# Substitutions in a minibinder for a Methylobacterium nodulans protein

The target, a PD(D/E)XK endonuclease domain-containing protein: MRVNAARDCQRGDSAEAYVTHFFLREGFDAHGTRRAAPFDHILTFEDGSMHPVLVQTKHQLHPNRGRWRFNFRCGNPRTGSGSRPYPPNAYHISACVALSIGKVLFCAGVKPYLTFTTAQFMREKAELESLHSALETIRLRSCN

The starting binder, 78 residues long: DSFFALLSPDELERFATEIFPYLVKAARRARDRGDAAELEDIRFIFDHNERVLRRYLPPERASALIRRFRRRFDEAAQ

This is the structural model for those sequences.
Amino acid sequence: MRVNAARDCQRGDSAEAYVTHFFLREGFDAHGTRRAAPFDHILTFEDGSMHPVLVQTKHQLHPNRGRWRFNFRCGNPRTGSGSRPYPPNAYHISACVALSIGKVLFCAGVKPYLTFTTAQFMREKAELESLHSALETIRLRSCN
Amino acid sequence: DSFFALLSPDELERFATEIFPYLVKAARRARDRGDAAELEDIRFIFDHNERVLRRYLPPERASALIRRFRRRFDEAAQ
Repeated sequence: MRVNAARDCQRGDSAEAYVTHFFLREGFDAHGTRRAAPFDHILTFEDGSMHPVLVQTKHQLHPNRGRWRFNFRCGNPRTGSGSRPYPPNAYHISACVALSIGKVLFCAGVKPYLTFTTAQFMREKAELESLHSALETIRLRSCN
Repeated sequence: DSFFALLSPDELERFATEIFPYLVKAARRARDRGDAAELEDIRFIFDHNERVLRRYLPPERASALIRRFRRRFDEAAQ
């Protein structure tokens, strides 16, 4: 039995759910957003150490030619110049979920493409280290 | 693994039913291209998913899925 539209929705929901679980497991105050926002999570910091951090999540089911490529672009891909990067500061962190291996990597900033190898996802503590690195980058950018 | 622990057995089985055919096709393509490094990466992912199924599905369901797709994978990767 197969329901392709339900599978596509479920895969994206599963990736977002994993990212929520990851944040909460690691002790972050994470809040999901719904449908109206160009990001999927808000991280908040009650101690005021950092401004709220907006997270956009993309997923890939499997690699292609040894690479996991995540497309963080907006616009209409059907036009000749339709697909383009999100504006700067549309969100702060890109979360890239490799579904078939159940892993996530985080990168600071809005970038139109992010590419990783399977080994990068599977490295010891890669998930948490990537998040800490992304947060540190954002923290430093907030200092004037 | 935390991601797979979030799925019900039915969800995991549906997920695997989509993943395994892709991995078989990807292995065949890598074989046809002579890309041994890509083939070994795909094999690692197949083996990882096999371990996930054995961990999170009832043994009978996991074994049935793995036997069906393992044979097809081995044929494609040769």

The target site spans helical residues, including Arg7, Tyr18, Arg25, Thr118 and Met122, a loop from Leu61 to Gly66, and a loop-to-strand stretch from Leu99 to Lys103.

All structures and all judgments of binding here are computed, not measured. Each step modifies the current lead, initially the starting binder, which has no reliably predicted position on the target.

## Step 1: L6Y

Problem: Does L6Y improve predicted affinity?

Solution: No, predicted affinity drops. An aromatic ring replaces leucine in binder helix 1, but neither version docks reliably, so contacts cannot explain the drop.

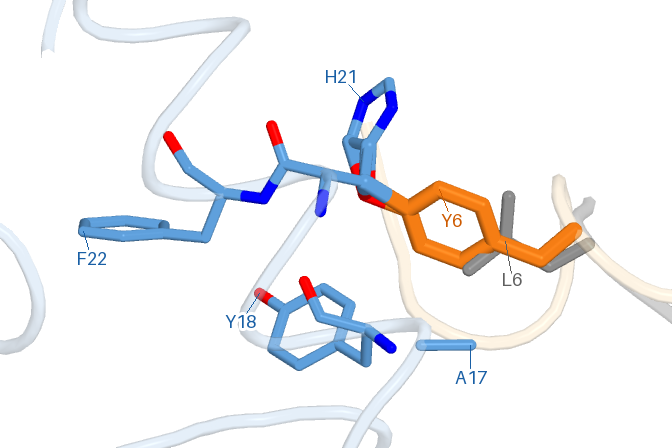
L6Y near target Ala17, Tyr18, His21 and Phe22, with the old side chain gray, the new one orange and target residues blue. Throughout, dashed lines are the polar contacts of just the one model drawn; the discussion ignores those that don't recur across predictions.

## Step 2: R14K+E38S

Problem: How would R14K+E38S change the modelled interaction?

Solution: It would weaken it. Binder helix 2 keeps a positive charge and helix 3 loses a negative one. With docking still uncertain, the cause is unknown.

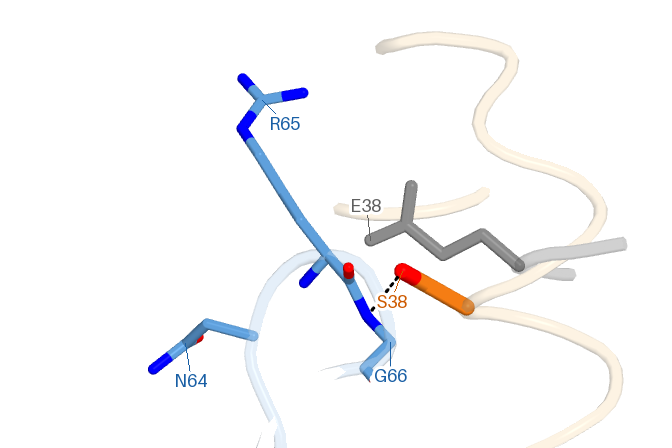
E38S near target Asn64, Arg65 and Gly66.

## Step 3: F3Y+L6Y

Problem: How does F3Y+L6Y alter recognition of the target?

Solution: Predicted recognition worsens. Both tyrosines add hydroxyl groups to binder helix 1, but there is no dependable interface to interpret.

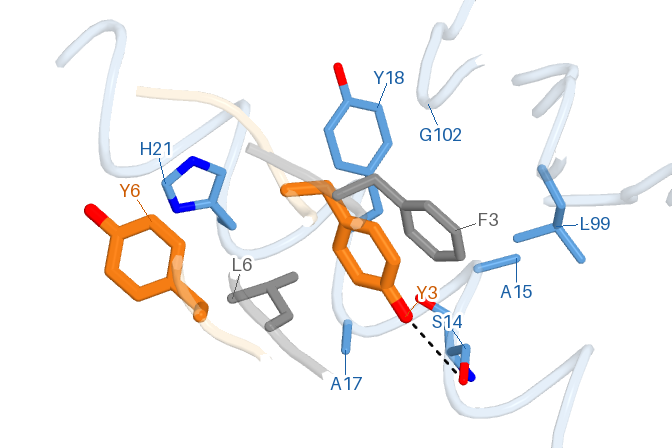
F3Y+L6Y near target Ser14, Tyr18, His21 and Leu99.

## Step 4: F4M

Problem: Is F4M bad news for binding?

Solution: Yes, the prediction is bad news. A flexible chain replaces a rigid ring in binder helix 1, and the binder's placement remains unresolved.

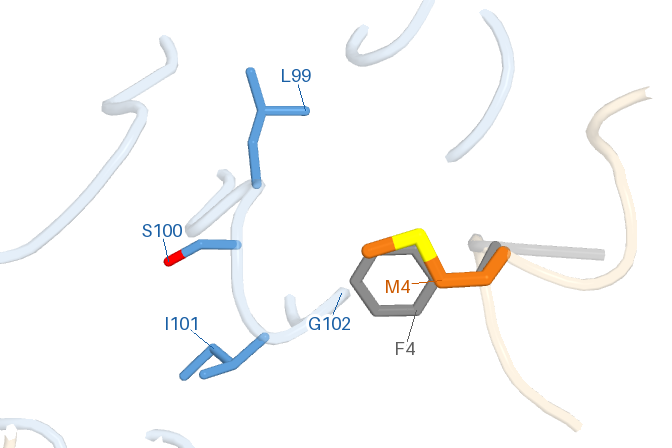
F4M near target Leu99 through Gly102.

## Step 5: E38D+H48F

Problem: Summarise the binding consequence of E38D+H48F.

Solution: Predicted binding is about unaltered, although a credible complex now appears. In binder helix 3, Asp38 rests against target Arg65 and hydrogen-bonds to the backbone of Arg65 and Gly66, while Phe48 meets target Ile101. The starting binder stays the current lead.

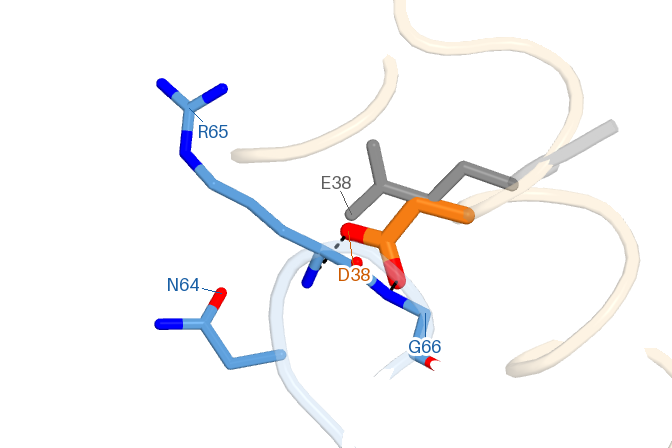
E38D near target Asn64, Arg65 and Gly66.

## Step 6: I19F+E38N

Problem: What consequence does I19F+E38N have for binding?

Solution: Predicted binding becomes weaker. Binder helix 2 gains bulk and helix 3 loses a charge, but no trustworthy contacts show which matters.

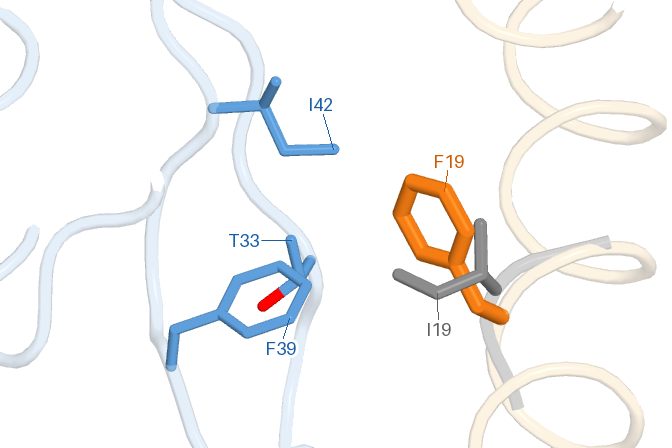
I19F near target Thr33, Phe39 and Ile42, with the old binder laid onto the new pose.

## Step 7: R14T+F44M

Problem: Does R14T+F44M improve predicted affinity?

Solution: No, predicted affinity is roughly steady. The variant does dock, with Met44 in binder helix 3 against target Thr118 and Thr14 making no lasting contact. It is not kept.

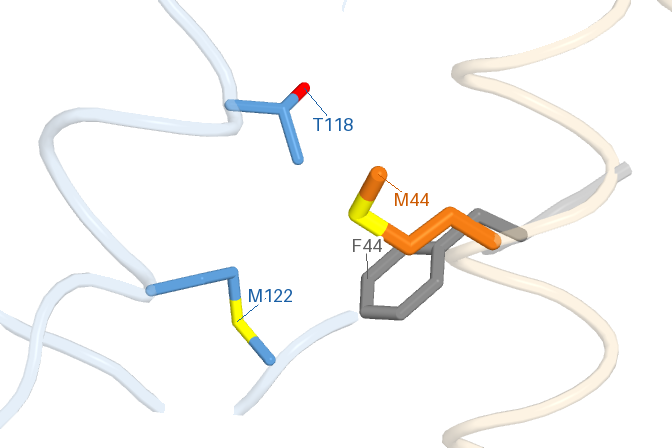
F44M near target Thr118 and Met122.

## Step 8: E38L+D41E

Problem: How would E38L+D41E change the modelled interaction?

Solution: It would weaken it. One acid in binder helix 3 turns hydrophobic and another lengthens. Without a settled complex, the loss is unexplained.

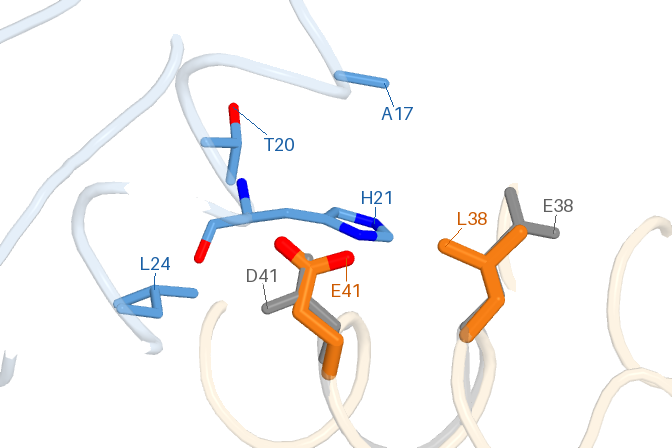
E38L+D41E near target Ala17, Thr20, His21 and Leu24, with the old binder laid onto the new pose.

## Step 9: S2G+H48Y

Problem: How does S2G+H48Y alter recognition of the target?

Solution: Predicted recognition improves, and the binder docks convincingly. Binder Tyr48 lies against target Ile101 and Met122, while Gly2 in helix 1 only grazes target Tyr18 and Arg25. A larger, less polar ring plausibly suits that hydrophobic patch, though Phe48 reached Ile101 in step 5 without a net gain, and Gly2 may contribute. This becomes the current lead.

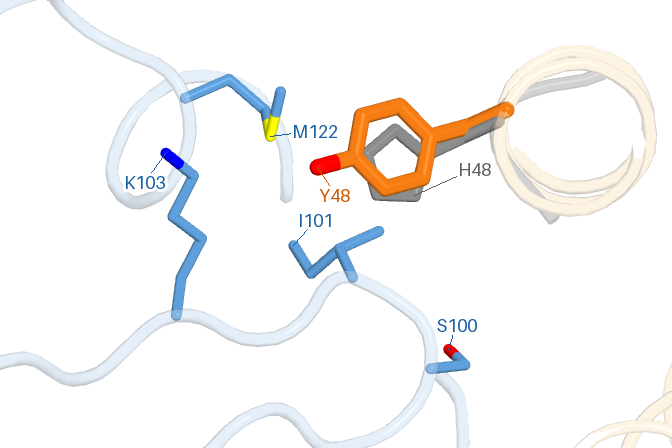
H48Y near target Ser100, Ile101, Lys103 and Met122.

## Step 10: D1Q+N49L

Problem: Is D1Q+N49L bad news for binding?

Solution: Yes, the prediction is very bad news, and reliable docking is lost. Binder Asp1 had a backbone hydrogen bond to target Arg25, and Asn49 in helix 3 bonded to the target's Ser100 backbone. Leucine's side chain cannot hydrogen-bond, a likely cost, but losing the acid near Arg25 could also matter.

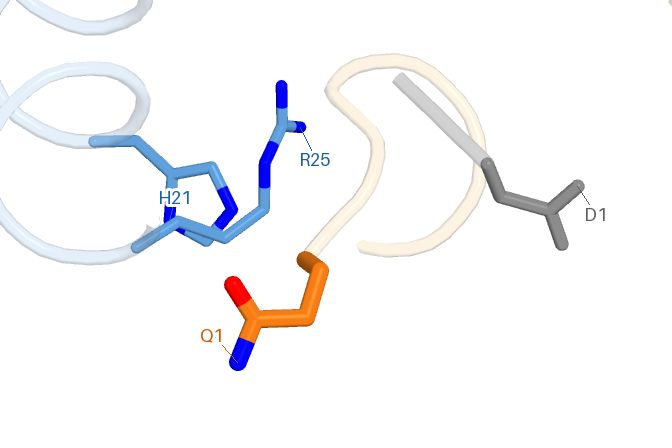
D1Q near target His21 and Arg25, with the variant laid onto the earlier design's pose.

## Step 11: Y22G+N49Q

Problem: Summarise the binding consequence of Y22G+N49Q.

Solution: Enhanced binding is predicted. Tyr22 in binder helix 2 lay against target Leu61 and His62, whereas glycine just brushes His62. However, binder Leu23 now reaches His62, and binder Glu18 forms a salt bridge with target Arg7. Removing the ring may let the helix settle closer. Binder Gln49 preserves the Ser100 bond, and both substitutions join the current lead.

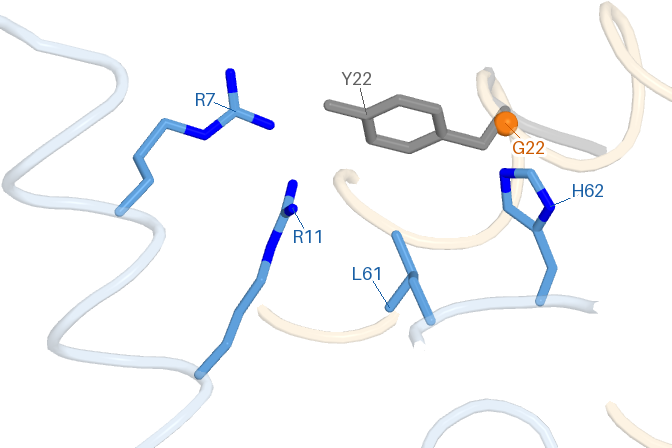
Y22G near target Arg7, Arg11, Leu61 and His62.

## Step 12: I42V+Q49N

Problem: What consequence does I42V+Q49N have for binding?

Solution: Hardly any; predicted binding is essentially unchanged. In binder helix 3, the shorter Val42 loses contact with target Pro63, while Asn49 still bonds to target Ser100, suggesting that either amide serves. Elsewhere, binder Phe15 replaces Ile19 against target Leu61, and binder Ile19 and Tyr48 gain hydrogen bonds to target His62 and Ile101 respectively. The current lead stands.

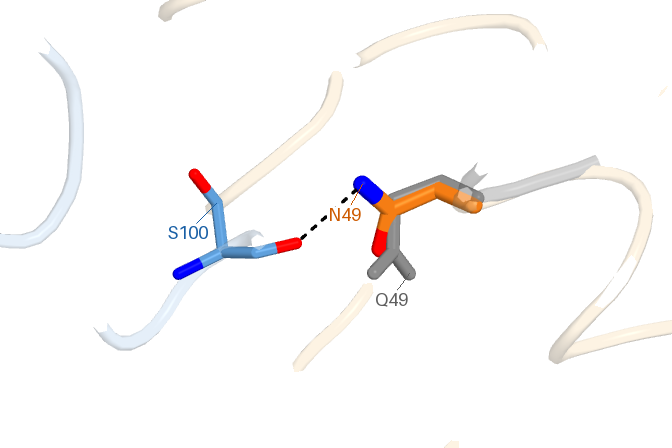
Q49N near target Ser100.

## Step 13: E38D

Problem: Does E38D improve predicted affinity?

Solution: No, predicted affinity drops. Both acids rest against target Arg65, but the hydrogen bond shifts from its backbone to that of Gly66, and binder Leu23 loses target His62. The shorter side chain may hold this loop less favorably.

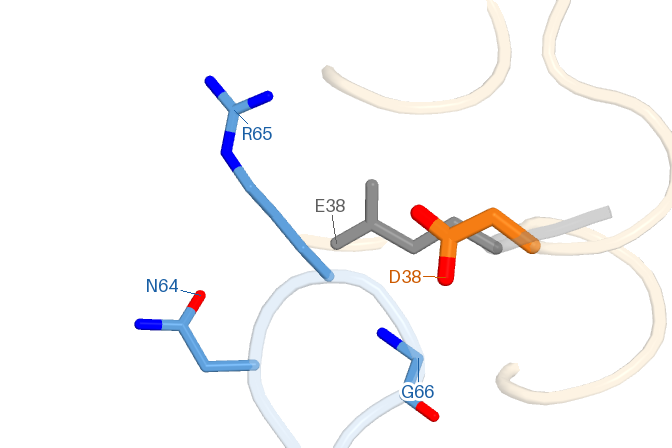
E38D near target Asn64, Arg65 and Gly66.

## Step 14: F44V+Y48S

Problem: How would F44V+Y48S change the modelled interaction?

Solution: It would weaken it greatly, leaving no reliable docking. Binder Phe44 covered target Thr118 and Met122, and Tyr48 covered Ile101 and Met122. Two small side chains probably leave this patch bare, though their separate effects are unknown.

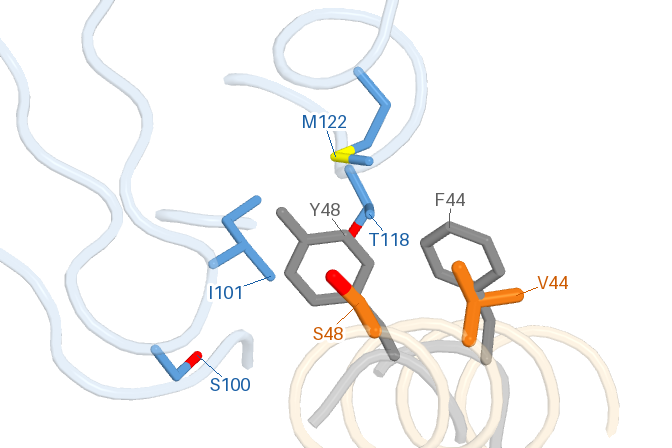
F44V+Y48S near target Ser100, Ile101, Thr118 and Met122.

## Step 15: A26N

Problem: How does A26N alter recognition of the target?

Solution: Predicted recognition improves greatly. Ala26 in binder helix 2 skimmed target His62, and asparagine skims both His62 and Pro63, too little to explain the gain. The effect may be indirect: binder Ile19 now nestles against His62 and hydrogen-bonds to it through its own backbone, while binder Ile42 leaves Pro63. A26N joins the current lead.

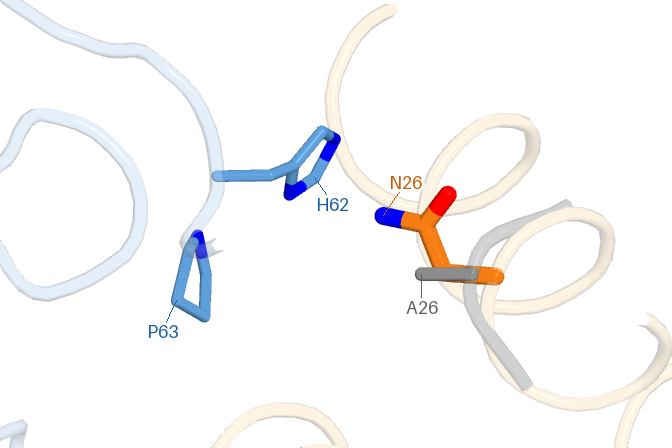
A26N near target His62 and Pro63.

## Step 16: R29G+E38D

Problem: Is R29G+E38D bad news for binding?

Solution: Yes, the prediction is very bad news. Binder Asp38 again bonds to target Gly66 instead of Arg65, and binder Glu18 loses its salt bridge with target Arg7. Neither residue at binder position 29 steadily contacts the target, but glycine could loosen helix 2.

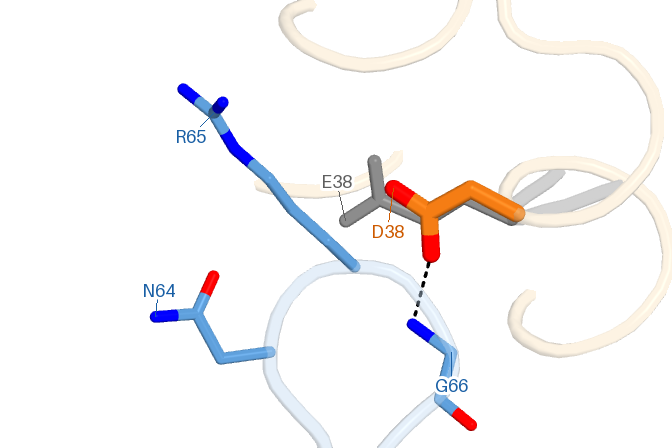
E38D near target Asn64, Arg65 and Gly66.

## Step 17: N26R+R33Q

Problem: Summarise the binding consequence of N26R+R33Q.

Solution: Sharply reduced binding is predicted, which the contacts do not readily explain. Binder Arg26 gains packing against target His62 and a hydrogen bond to the Pro63 backbone. Gln33, also in helix 2, removes a positive charge beside target Arg65 but loses most of the contact there. That lost packing, or arginine's bulk at 26, might be responsible.

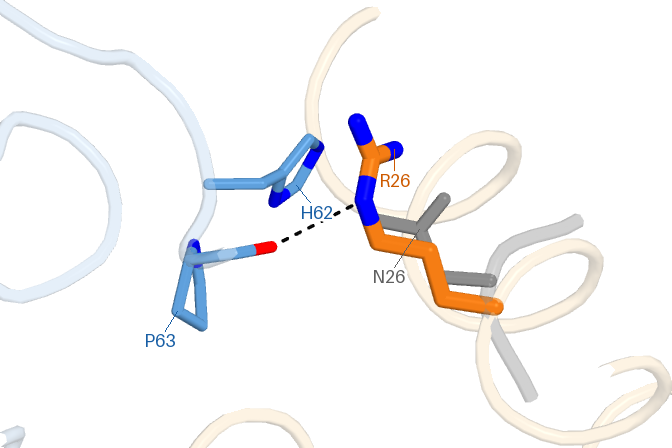
N26R near target His62 and Pro63.

## Step 18: G22Y+E38D

Problem: What consequence does G22Y+E38D have for binding?

Solution: Predicted binding becomes much weaker. Binder Tyr22 regains target Leu61 and His62, and binder Asn26 bonds to His62, but binder Ile19 and Leu23 lose their hold on that histidine. As step 11 suggested, the ring may obstruct its neighbors. Binder Asp38, shifting its bond to target Gly66 again, probably shares the cost.

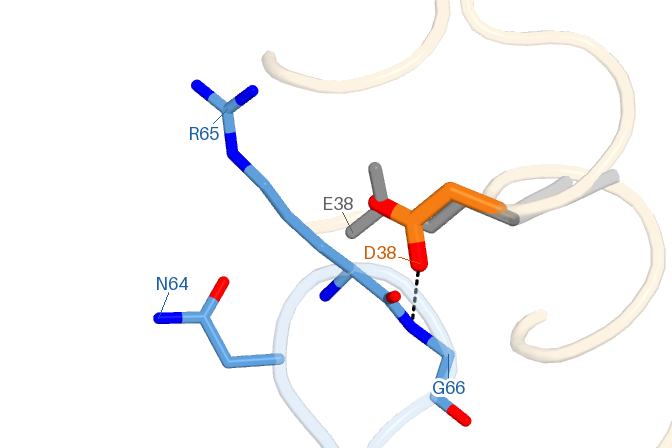
E38D near target Asn64, Arg65 and Gly66.

## The final design

The best design comes from step 15 and carries S2G+Y22G+A26N+H48Y+N49Q. It has a confidently modelled interface and far better predicted binding than the start.

Final sequence: DGFFALLSPDELERFATEIFPGLVKNARRARDRGDAAELEDIRFIFDYQERVLRRYLPPERASALIRRFRRRFDEAAQ

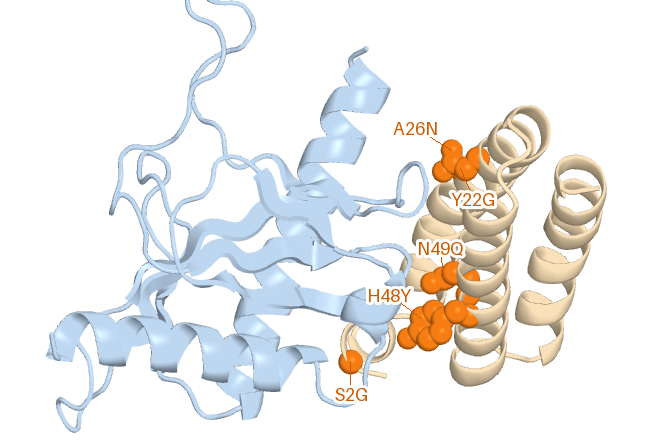
The final complex, with the target pale blue, the binder pale orange and side chains that differ from the start as orange spheres.

## What this target wants

The predictions favor large hydrophobic side chains on binder helix 3: Phe44, Ile45 and Tyr48 together cover target Pro63, Ile101, Thr118 and Met122. Beside them, binder Asp41 hydrogen-bonds to Thr118, and an amide at 49 reaches the Ser100 backbone.

Around target His62, they favor hydrophobic binder Ile19 and Leu23, with glycine at 22 apparently making room and asparagine at 26. Binder Glu18 pairs with target Arg7 and Arg11, while binder Glu38 and Arg33 lie against target Arg65.

In binder helix 1, they favor keeping Phe3 against target Tyr18 and Leu99, Phe4 against Ile101, and Leu6 against His21, although alternatives were tried only in unreliably docked designs.

They argue against shortening binder Glu38 and, on evidence from paired substitutions, against shrinking 44 and 48 together, leucine at 49, or bulky residues at 22 and 26.